The surface that this antibody Fv covered on an acyl carrier protein from Pseudomonadota centred on an acidic loop, flanked by helices bearing both charged and hydrophobic side chains. Every structure and every effect on binding described here was predicted by computer, and none was measured.

Target sequence: MNRVERERIVAFLRERILQRTGLPEARLDNDTPLTDLGIKSVDVVLISGEIEDHFDLEVDPVMMFEYRTVDAVADRLLVLLERA

Starting antibody: VH: QVQLLESGGKLVKPGGSLRLSCAASGFTLSDYSMIWIRQAPGKGLEWISYINAASDYSIYADSLMGRFTISRDNAKNSLYLQMNSLRTEDTAVYYCARMDERPLEYPGSVNLIEHWGQGTLVTVSS VL: DIVMTQSPLSLPVTPGEPASISCRSSQSLQSSKGRNFLEWYLQKPGQSPQLLIYLGSNRASGVPDRFSGSGSGTDFTLKISRVEAEDAGVYYCMQRLEMPYTFGGGTKVEIK

Folding the sequences together gives this model.
């Protein structure tokens, strides 16, 4: 159950990052820091808004600098959703 | 009791260097993202740097990039600000602050800047 | 960078009377869920800043209910319903939507 939910979170994050960066899917590694992928402060704010809308939760945009990678952000989002 | 205590502020000549310390007590520093904020005499507050809990990412105000470095030493439970090439415009009281997670009634959380140190005065003058 | 503009610069107030402080941002601070990444701080003379209001309208722990925050998007207001002597100091708004976090220029509240 948590594995399927986590896979959905990862797929969503990857889609948003690929759309923002224009990177080919093969170049996005789930443990690469987002700043190494060219994600900037404005991108973090926009992606955080998309996370909030898609998962029906509220997050601080700084979370994406705190956790830094797709895998770490997904793990954090899973924790927040489990609190609900 | 969560406490933050800055030290190391003193009179320094322009072009000099100085390292500020921020000693944390009542909590484990490595669990929290930390911030430096400064206030020039008679002026407002200015955020200058951030370091995440893992200490593998730091952000600086654009005007200060390259001259200041935020770091921490978890064994000493202390945060640092290394200041190089100091200018008279860097004269200020420097505060360290802890970002605190606030869980929301709705799913989610935010990070607030709630615990501040007392500040340490840096004076840059010839 | 998001520019934060406060008014007035100085606000003399008679004890027991209300006070109102305005803060305006150069762009919206509102999240997609309607929360505003806007905090209010009070810096009393000789002290470090203390958090009063977070997310536009929520009182921090221990803050009296005479303090209230309102507004949305780019326009925010801090109100003190009945000013007390201990409320003297400089009030700052701060946006926390994106780094660099930025503060308003401050409003000095003086008790007459």
């Amino acid at each position: 159950m948590n594995r399927v939910e986590r896979e959905r979170i990862v797929a969503f994050l990857r889609e948003r990052i690929l759309q923002r960066t224009g990177l080919p899917e093969a170049r996005l590694d789930n443990d690469t820091p987002l700043t190494d992928l060219g994600i900037k402060s404005v991108d973090v704010v926009l992606i955080s808004g998309e996370i909030e809308d898609h998962f029906d939760l509220e997050v601080d945009p700084v979370m994406m600098f705190e956790y830094r990678t797709v895998d770490a952000v997904a793990d954090r989002l899973l924790v927040l959703l489990e609190r609900a | 009791q969560v406490q933050l205590l800055e030290s190391g502020g003193k009179l320094v000549k322009p072009g000099g260097s100085l390292r500020l310390s921020c000693a944390a007590s009542g909590f484990t520093l490595s669990d929290y993202s930390m911030i430096w904020i400064r206030q020039a005499p008679g002026k407002g507050l200015e955020w200058i740097s951030y370091i995440n809990a893992a200490s593998d990412y730091s952000i600086y105000a654009d005007s200060l990039m390259g001259r200041f470095t935020i770091s921490r030493d978890n064994a000493k439970n202390s945060l640092y600000l290394q200041m190089n090439s100091l200018r008279t415009e860097d004269t200020a009281v420097y505060y360290c602050a802890r970002m605190d997670e606030r869980p929301l009634e709705y799913p989610g959380s935010v990070n607030l800047i709630e615990h501040w140190g007392q500040g340490t005065l840096v004076t840059v003058s010839s | 960078d998001i520019v934060m503009t406060q008014s007035p610069l100085s606000l003399p107030v008679t004890p027991g009377e209300p006070a109102s402080i305005s803060c305006r941002s150069s762009q919206s601070l509102q999240s997609s869920k309607g929360r505003n990444f806007l905090e209010w701080y009070l810096q009393k003379p000789g002290q470090s800043p203390q958090l009063l209001i977070y997310l536009g309208s929520n009182r921090a722990s221990g803050v009296p209910d005479r303090f209230s925050g309102s507004g949305s998007g780019t326009d925010f207001t801090l109100k003190i319903s009945r000013v007390e002597a201990e409320d003297a100091g400089v009030y700052y708004c701060m946006q926390r939507l994106e780094m660099p976090y930025t503060f308003g220029g401050g409003t000095k509240v003086e008790i007459k």

Antibody residues are marked HC (heavy chain) or LC (light chain) and numbered sequentially along each chain; unmarked residues belong to the target. At the outset, CDR-H3 ran along the loop from D56 to D60, CDR-H2 covered V62, F65, E66 and R68, and the light chain reached from S41 to P61. Each variant was built on, and compared with, the best design up to that point, called the working design.

HC P107R, in CDR-H3, scored above the starting antibody. The proline had rested against L57 and A84, with its backbone hydrogen-bonded to that of E58. Arginine preserved all this and added hydrogen bonds to the backbone of F55 and D56. Carbonyls exposed at the end of a helix are good partners for a guanidinium group, which probably explained the gain. This variant became the working design.

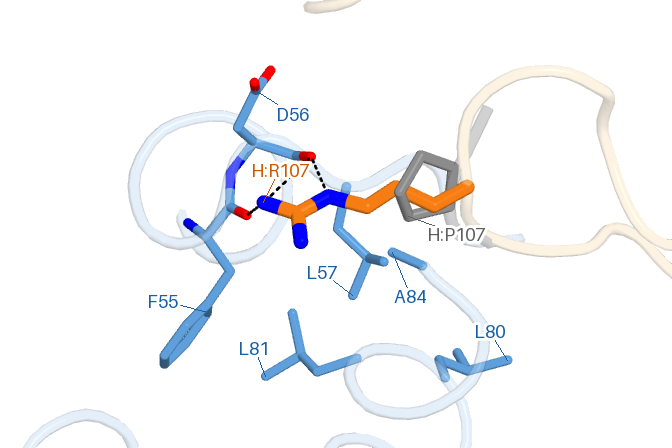
HC P107R near F55, D56, L57 and A84, with the old side chain gray, the new one orange and target residues blue. Each close-up shows one of several predicted models, with close polar atoms joined by dashes; the discussion ignores those that don't recur across predictions.

HC R107M underperformed the working design in silico. Methionine extended the hydrophobic contact to L80 and L81, but could not bond to the F55 and D56 carbonyls, and HC Y106 lost its hold on D56. The extra nonpolar contact apparently did not repay these losses.

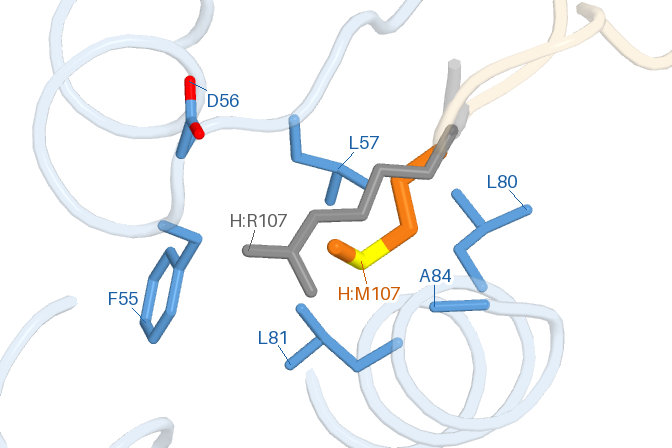
HC R107M beside F55, D56, L57, L80, L81 and A84.

HC R107I also scored below the working design. Isoleucine touched L57, L81 and A84, but arginine's side-chain hydrogen bonds were again missing, as was the backbone bond from HC S109 to D60. Both replacements suggested that the polar tip mattered here, so arginine stayed.

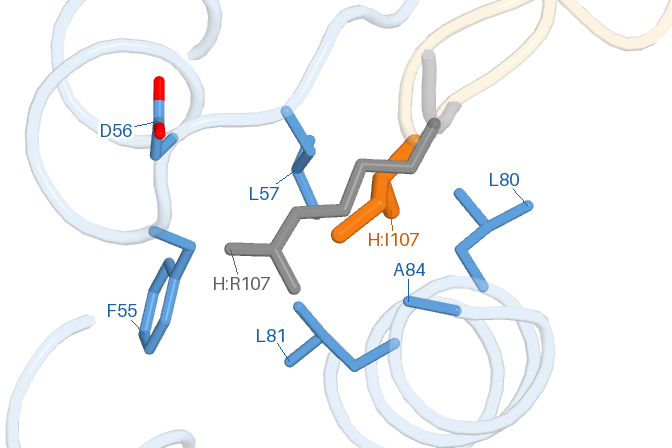
HC R107I with F55, D56, L57, L80, L81 and A84 around it.

Together, HC Y50K, HC Y57R, LC S32G and LC R96S were predicted to be severely damaging. The complex could not be modelled reliably, so only the old contacts were informative. HC Y50 had met V62 and E66, HC Y57 had lain against T35, F65 and R68, LC S32 had hydrogen-bonded to G49, E52 and D53, and LC R96 had paired with D60. No single mutation could be blamed.

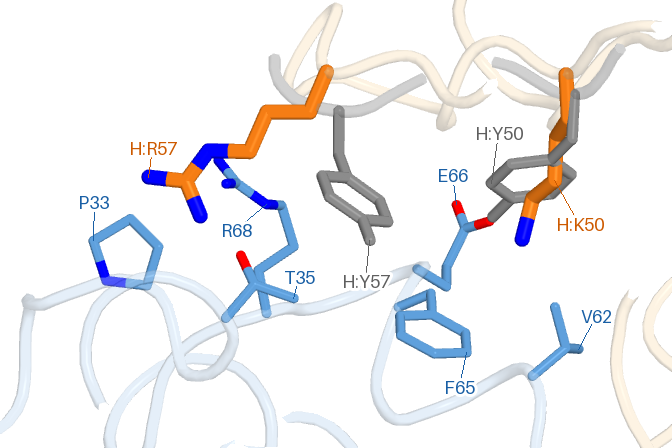
HC Y57R and HC Y50K laid onto the earlier design's pose, near T35, V62, F65, E66 and R68.

LC R35I, in CDR-L1, scored about level with the working design. Isoleucine still touched E58 but gave up the salt bridge, while LC S31 gained a hydrogen bond to E52. The bridge therefore seemed dispensable, or at least replaceable. The mutation was not kept.

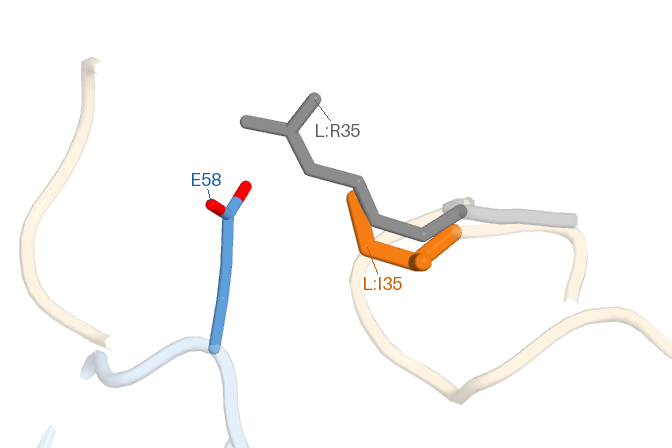
LC R35I next to E58.

LC E98M, in CDR-L3, was predicted to be advantageous. Glutamate had only grazed S41 and V45, whereas methionine settled against both. A flexible, nonpolar side chain plausibly suited the valine better, and removing a negative charge near an acidic target may also have helped. The mutation joined the working design.

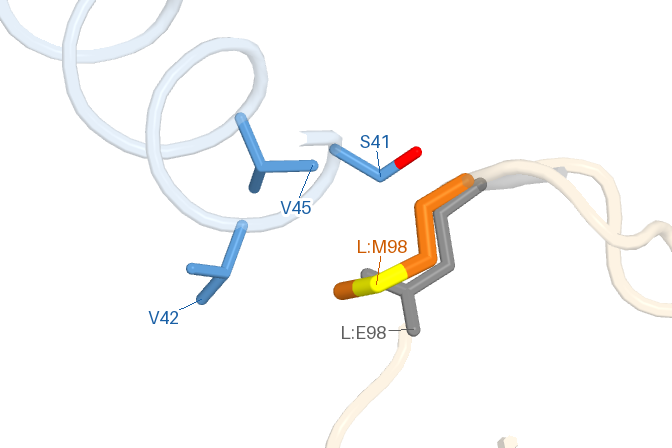
LC E98M alongside S41, V42 and V45.

A variant combining HC G108A, HC S109A, LC R35V and LC R96K scored far below the working design. HC A108 touched E58, and HC A109 traded a hydrogen bond to R76 for contact with L80. LC V35 lost the salt bridge to E58, although LC K96 retained the one to D60. Elsewhere, HC A53, HC L104 and HC R107 lost contacts with E66, E58 and F55, respectively. The loops may have shifted, but the cause could not be isolated.

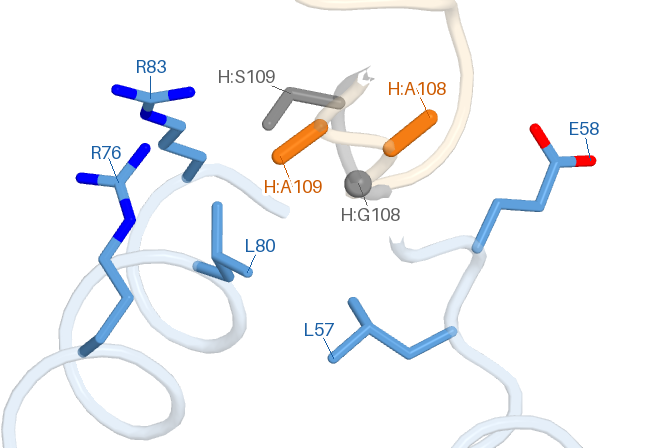
HC S109A and HC G108A among L57, E58, R76, L80 and R83.

HC V110T, in CDR-H3, was predicted to be tolerated, with essentially no change. Valine had leaned on D60; the similarly shaped threonine hydrogen-bonded to it, and the HC N111 side chain did too. Backbone bonds from HC A53 to E66 and HC S109 to D60 disappeared, perhaps cancelling the benefit. The working design was unchanged.

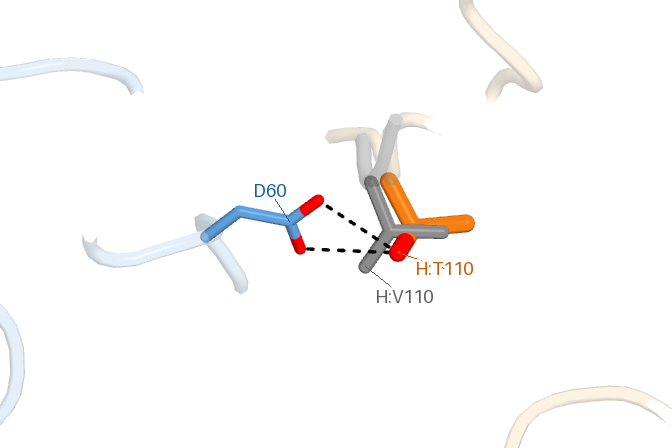
HC V110T beside D60.

The combination of HC A53N, HC Y57I, HC G108N and LC S32A underperformed in silico. HC N53 lost the backbone bond to E66, HC I57 kept the tyrosine's neighbours and added P33, and HC N108 touched E58. LC A32, lacking a hydroxyl, made no hydrogen bonds to G49, E52 or D53, and HC E101 parted from R83. The polar losses may have outweighed the new contacts, though each mutation's share was unknown.

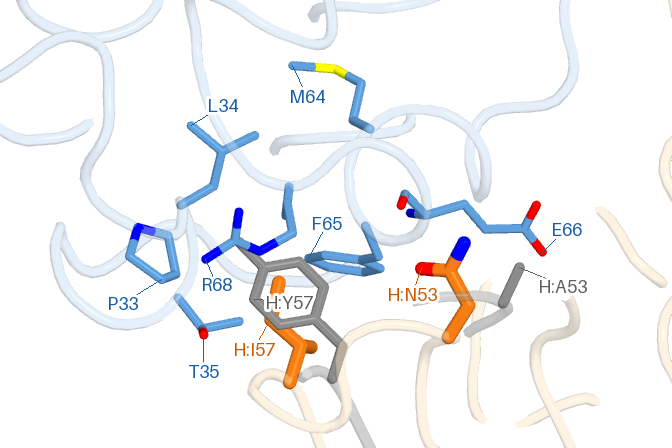
HC Y57I and HC A53N near P33, T35, F65, E66 and R68.

HC Y106R, in CDR-H3, scored much the same as the working design. The tyrosine had only brushed D56 in that model, while arginine formed salt bridges with D56 and E58. These may have added little because exposed ion pairs compete with water, and both acids already had partners. It was not carried forward.

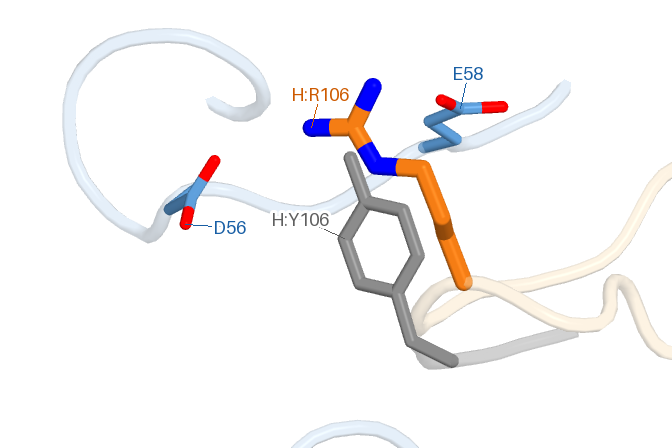
HC Y106R with D56 and E58.

HC Y50V, HC R107Y, LC K33R and LC L97Y together underperformed by a wide margin in silico. HC V50 no longer reached V62 or E66, and HC Y107 lacked arginine's bonds to F55 and D56, by now including a salt bridge to the latter. LC R33 reproduced the lysine's contacts, and LC Y97 touched P61 as well as V45. The heavy-chain mutations were the likelier culprits, though this variant could not establish that.

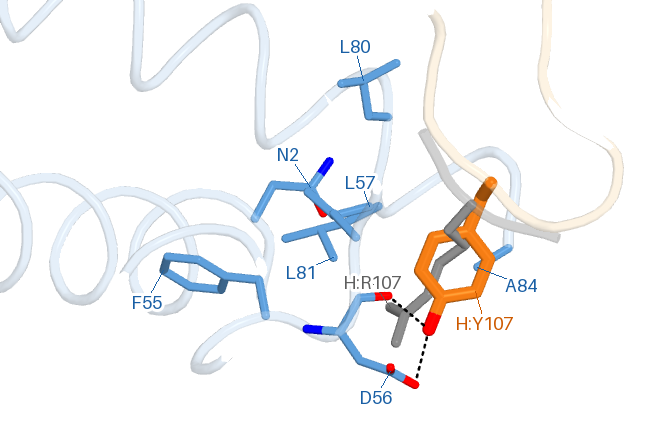
HC R107Y amid F55, D56, L57, L80, L81 and A84.

LC R96E, in CDR-L3, was predicted to be highly damaging. Arginine had formed a salt bridge with D60, and glutamate put a negative charge beside that same carboxylate. LC S32 also lost some contact with G49. Turning attraction into repulsion was the most likely explanation.

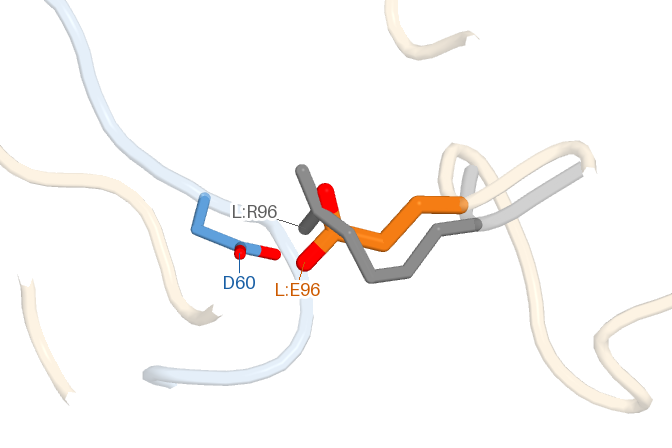
LC R96E next to D60.

HC N111P, in CDR-H3, scored far below the working design. Asparagine had touched V62 and hydrogen-bonded to D60 through its backbone. Proline, which has no amide hydrogen, merely rested against D60. HC S109 lost its backbone bond to D60 and HC E101 its bridge to R83, despite new LC R35 bonds to E52 and V59. A missing donor and a stiffer loop probably both contributed.

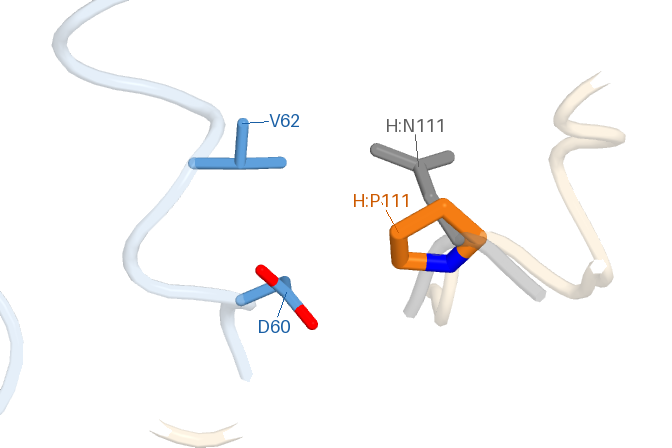
HC N111P near D60 and V62.

LC Y101I, in CDR-L3, strongly underperformed in silico. Tyrosine had made only glancing contact with V62, and isoleucine made no consistent contact with the target. So small a change did not explain the drop; the ring may have supported neighbouring loops or the pairing of the chains.

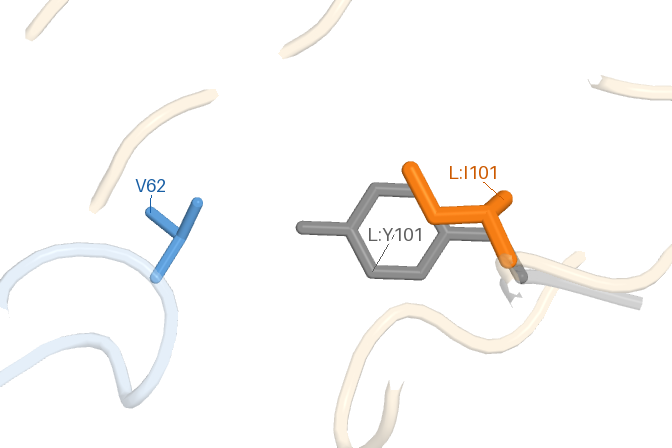
LC Y101I and the nearby V62.

HC Y50R, in CDR-H2, was predicted to be very damaging. Arginine still touched V62 and replaced the hydrogen bond to E66 with a salt bridge. However, HC I59 lost F65 and HC N111 lost V62, although LC M99 gained contact with that valine. The aromatic ring seemed to organize this hydrophobic patch, consistent with the poor variants that contained lysine or valine here.

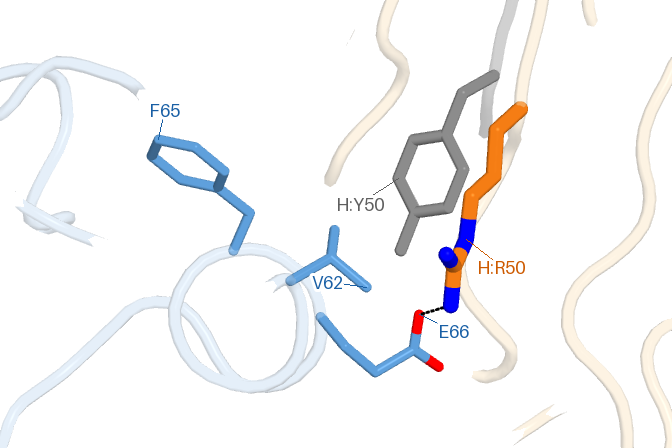
HC Y50R facing V62, F65 and E66.

A variant with HC A53R, HC S55G, HC V110T and LC R35L outperformed the working design in silico. HC R53 kept the backbone bond to E66 and added side-chain contact and a salt bridge, while position HC 55 stayed clear of the target. HC T110 and HC N111 gained hydrogen bonds to D60, and LC L35 touched E58 without the former bridge. The arginine was a plausible contributor, since HC V110T alone had been neutral, but it was never tested separately. All four mutations entered the working design.

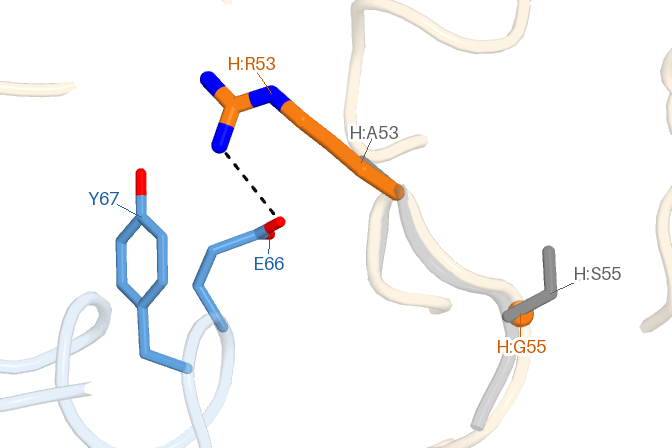
HC A53R and HC S55G beside E66 and Y67.

HC T110N scored far below this working design. Asparagine touched D60 without threonine's hydrogen bond, and HC N111 lost some contact with D60. Yet valine had done about as well as threonine without that bond, so their shared beta-branched shape may have been what mattered. Threonine stayed.

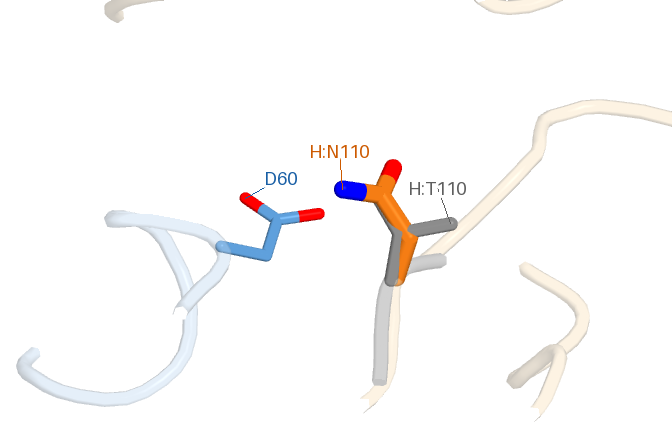
HC T110N next to D60.

The best design overall carried HC A53R, HC S55G, HC P107R, HC V110T, LC R35L and LC E98M. It scored far above the starting antibody, and its interface was modelled with confidence.

Final antibody: VH: QVQLLESGGKLVKPGGSLRLSCAASGFTLSDYSMIWIRQAPGKGLEWISYINRAGDYSIYADSLMGRFTISRDNAKNSLYLQMNSLRTEDTAVYYCARMDERPLEYRGSTNLIEHWGQGTLVTVSS VL: DIVMTQSPLSLPVTPGEPASISCRSSQSLQSSKGLNFLEWYLQKPGQSPQLLIYLGSNRASGVPDRFSGSGSGTDFTLKISRVEAEDAGVYYCMQRLMMPYTFGGGTKVEIK

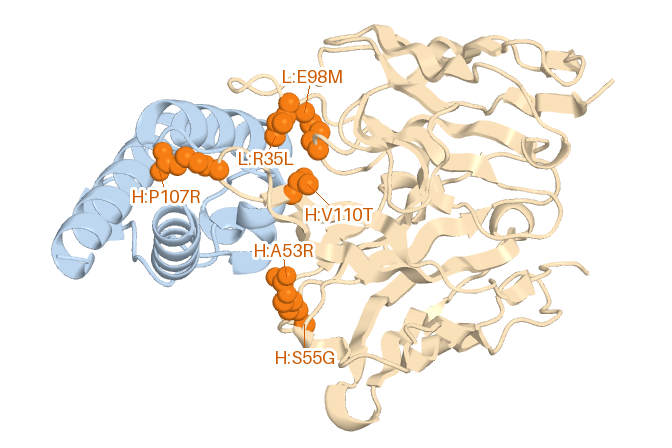
The final complex, with the target pale blue, the antibody pale orange and side chains that differ from the start as orange spheres.

Along the target's acidic loop, the predictions favored arginine at HC 107 for the D56 region, a positive charge at LC 96 facing D60, a small beta-branched residue at HC 110, and asparagine with its free backbone amide at HC 111. On the helices, they favored tyrosine at HC 50 for V62 and E66, methionine at LC 98 for S41 and V45 and, less certainly, arginine at HC 53 for E66. Tyrosine at LC 101 was worth keeping despite its slight contact. HC Y57 and LC S32 were never changed alone, so their importance remained uncertain.

The predictions disfavored an acid facing D60, proline at HC 111, asparagine at HC 110, purely hydrophobic replacements for HC R107, and loss of the ring at HC 50 or LC 101. Positive charge was no general solution to this acidic surface: it made little difference at LC 35 or HC 106 and was predicted to be costly at HC 50.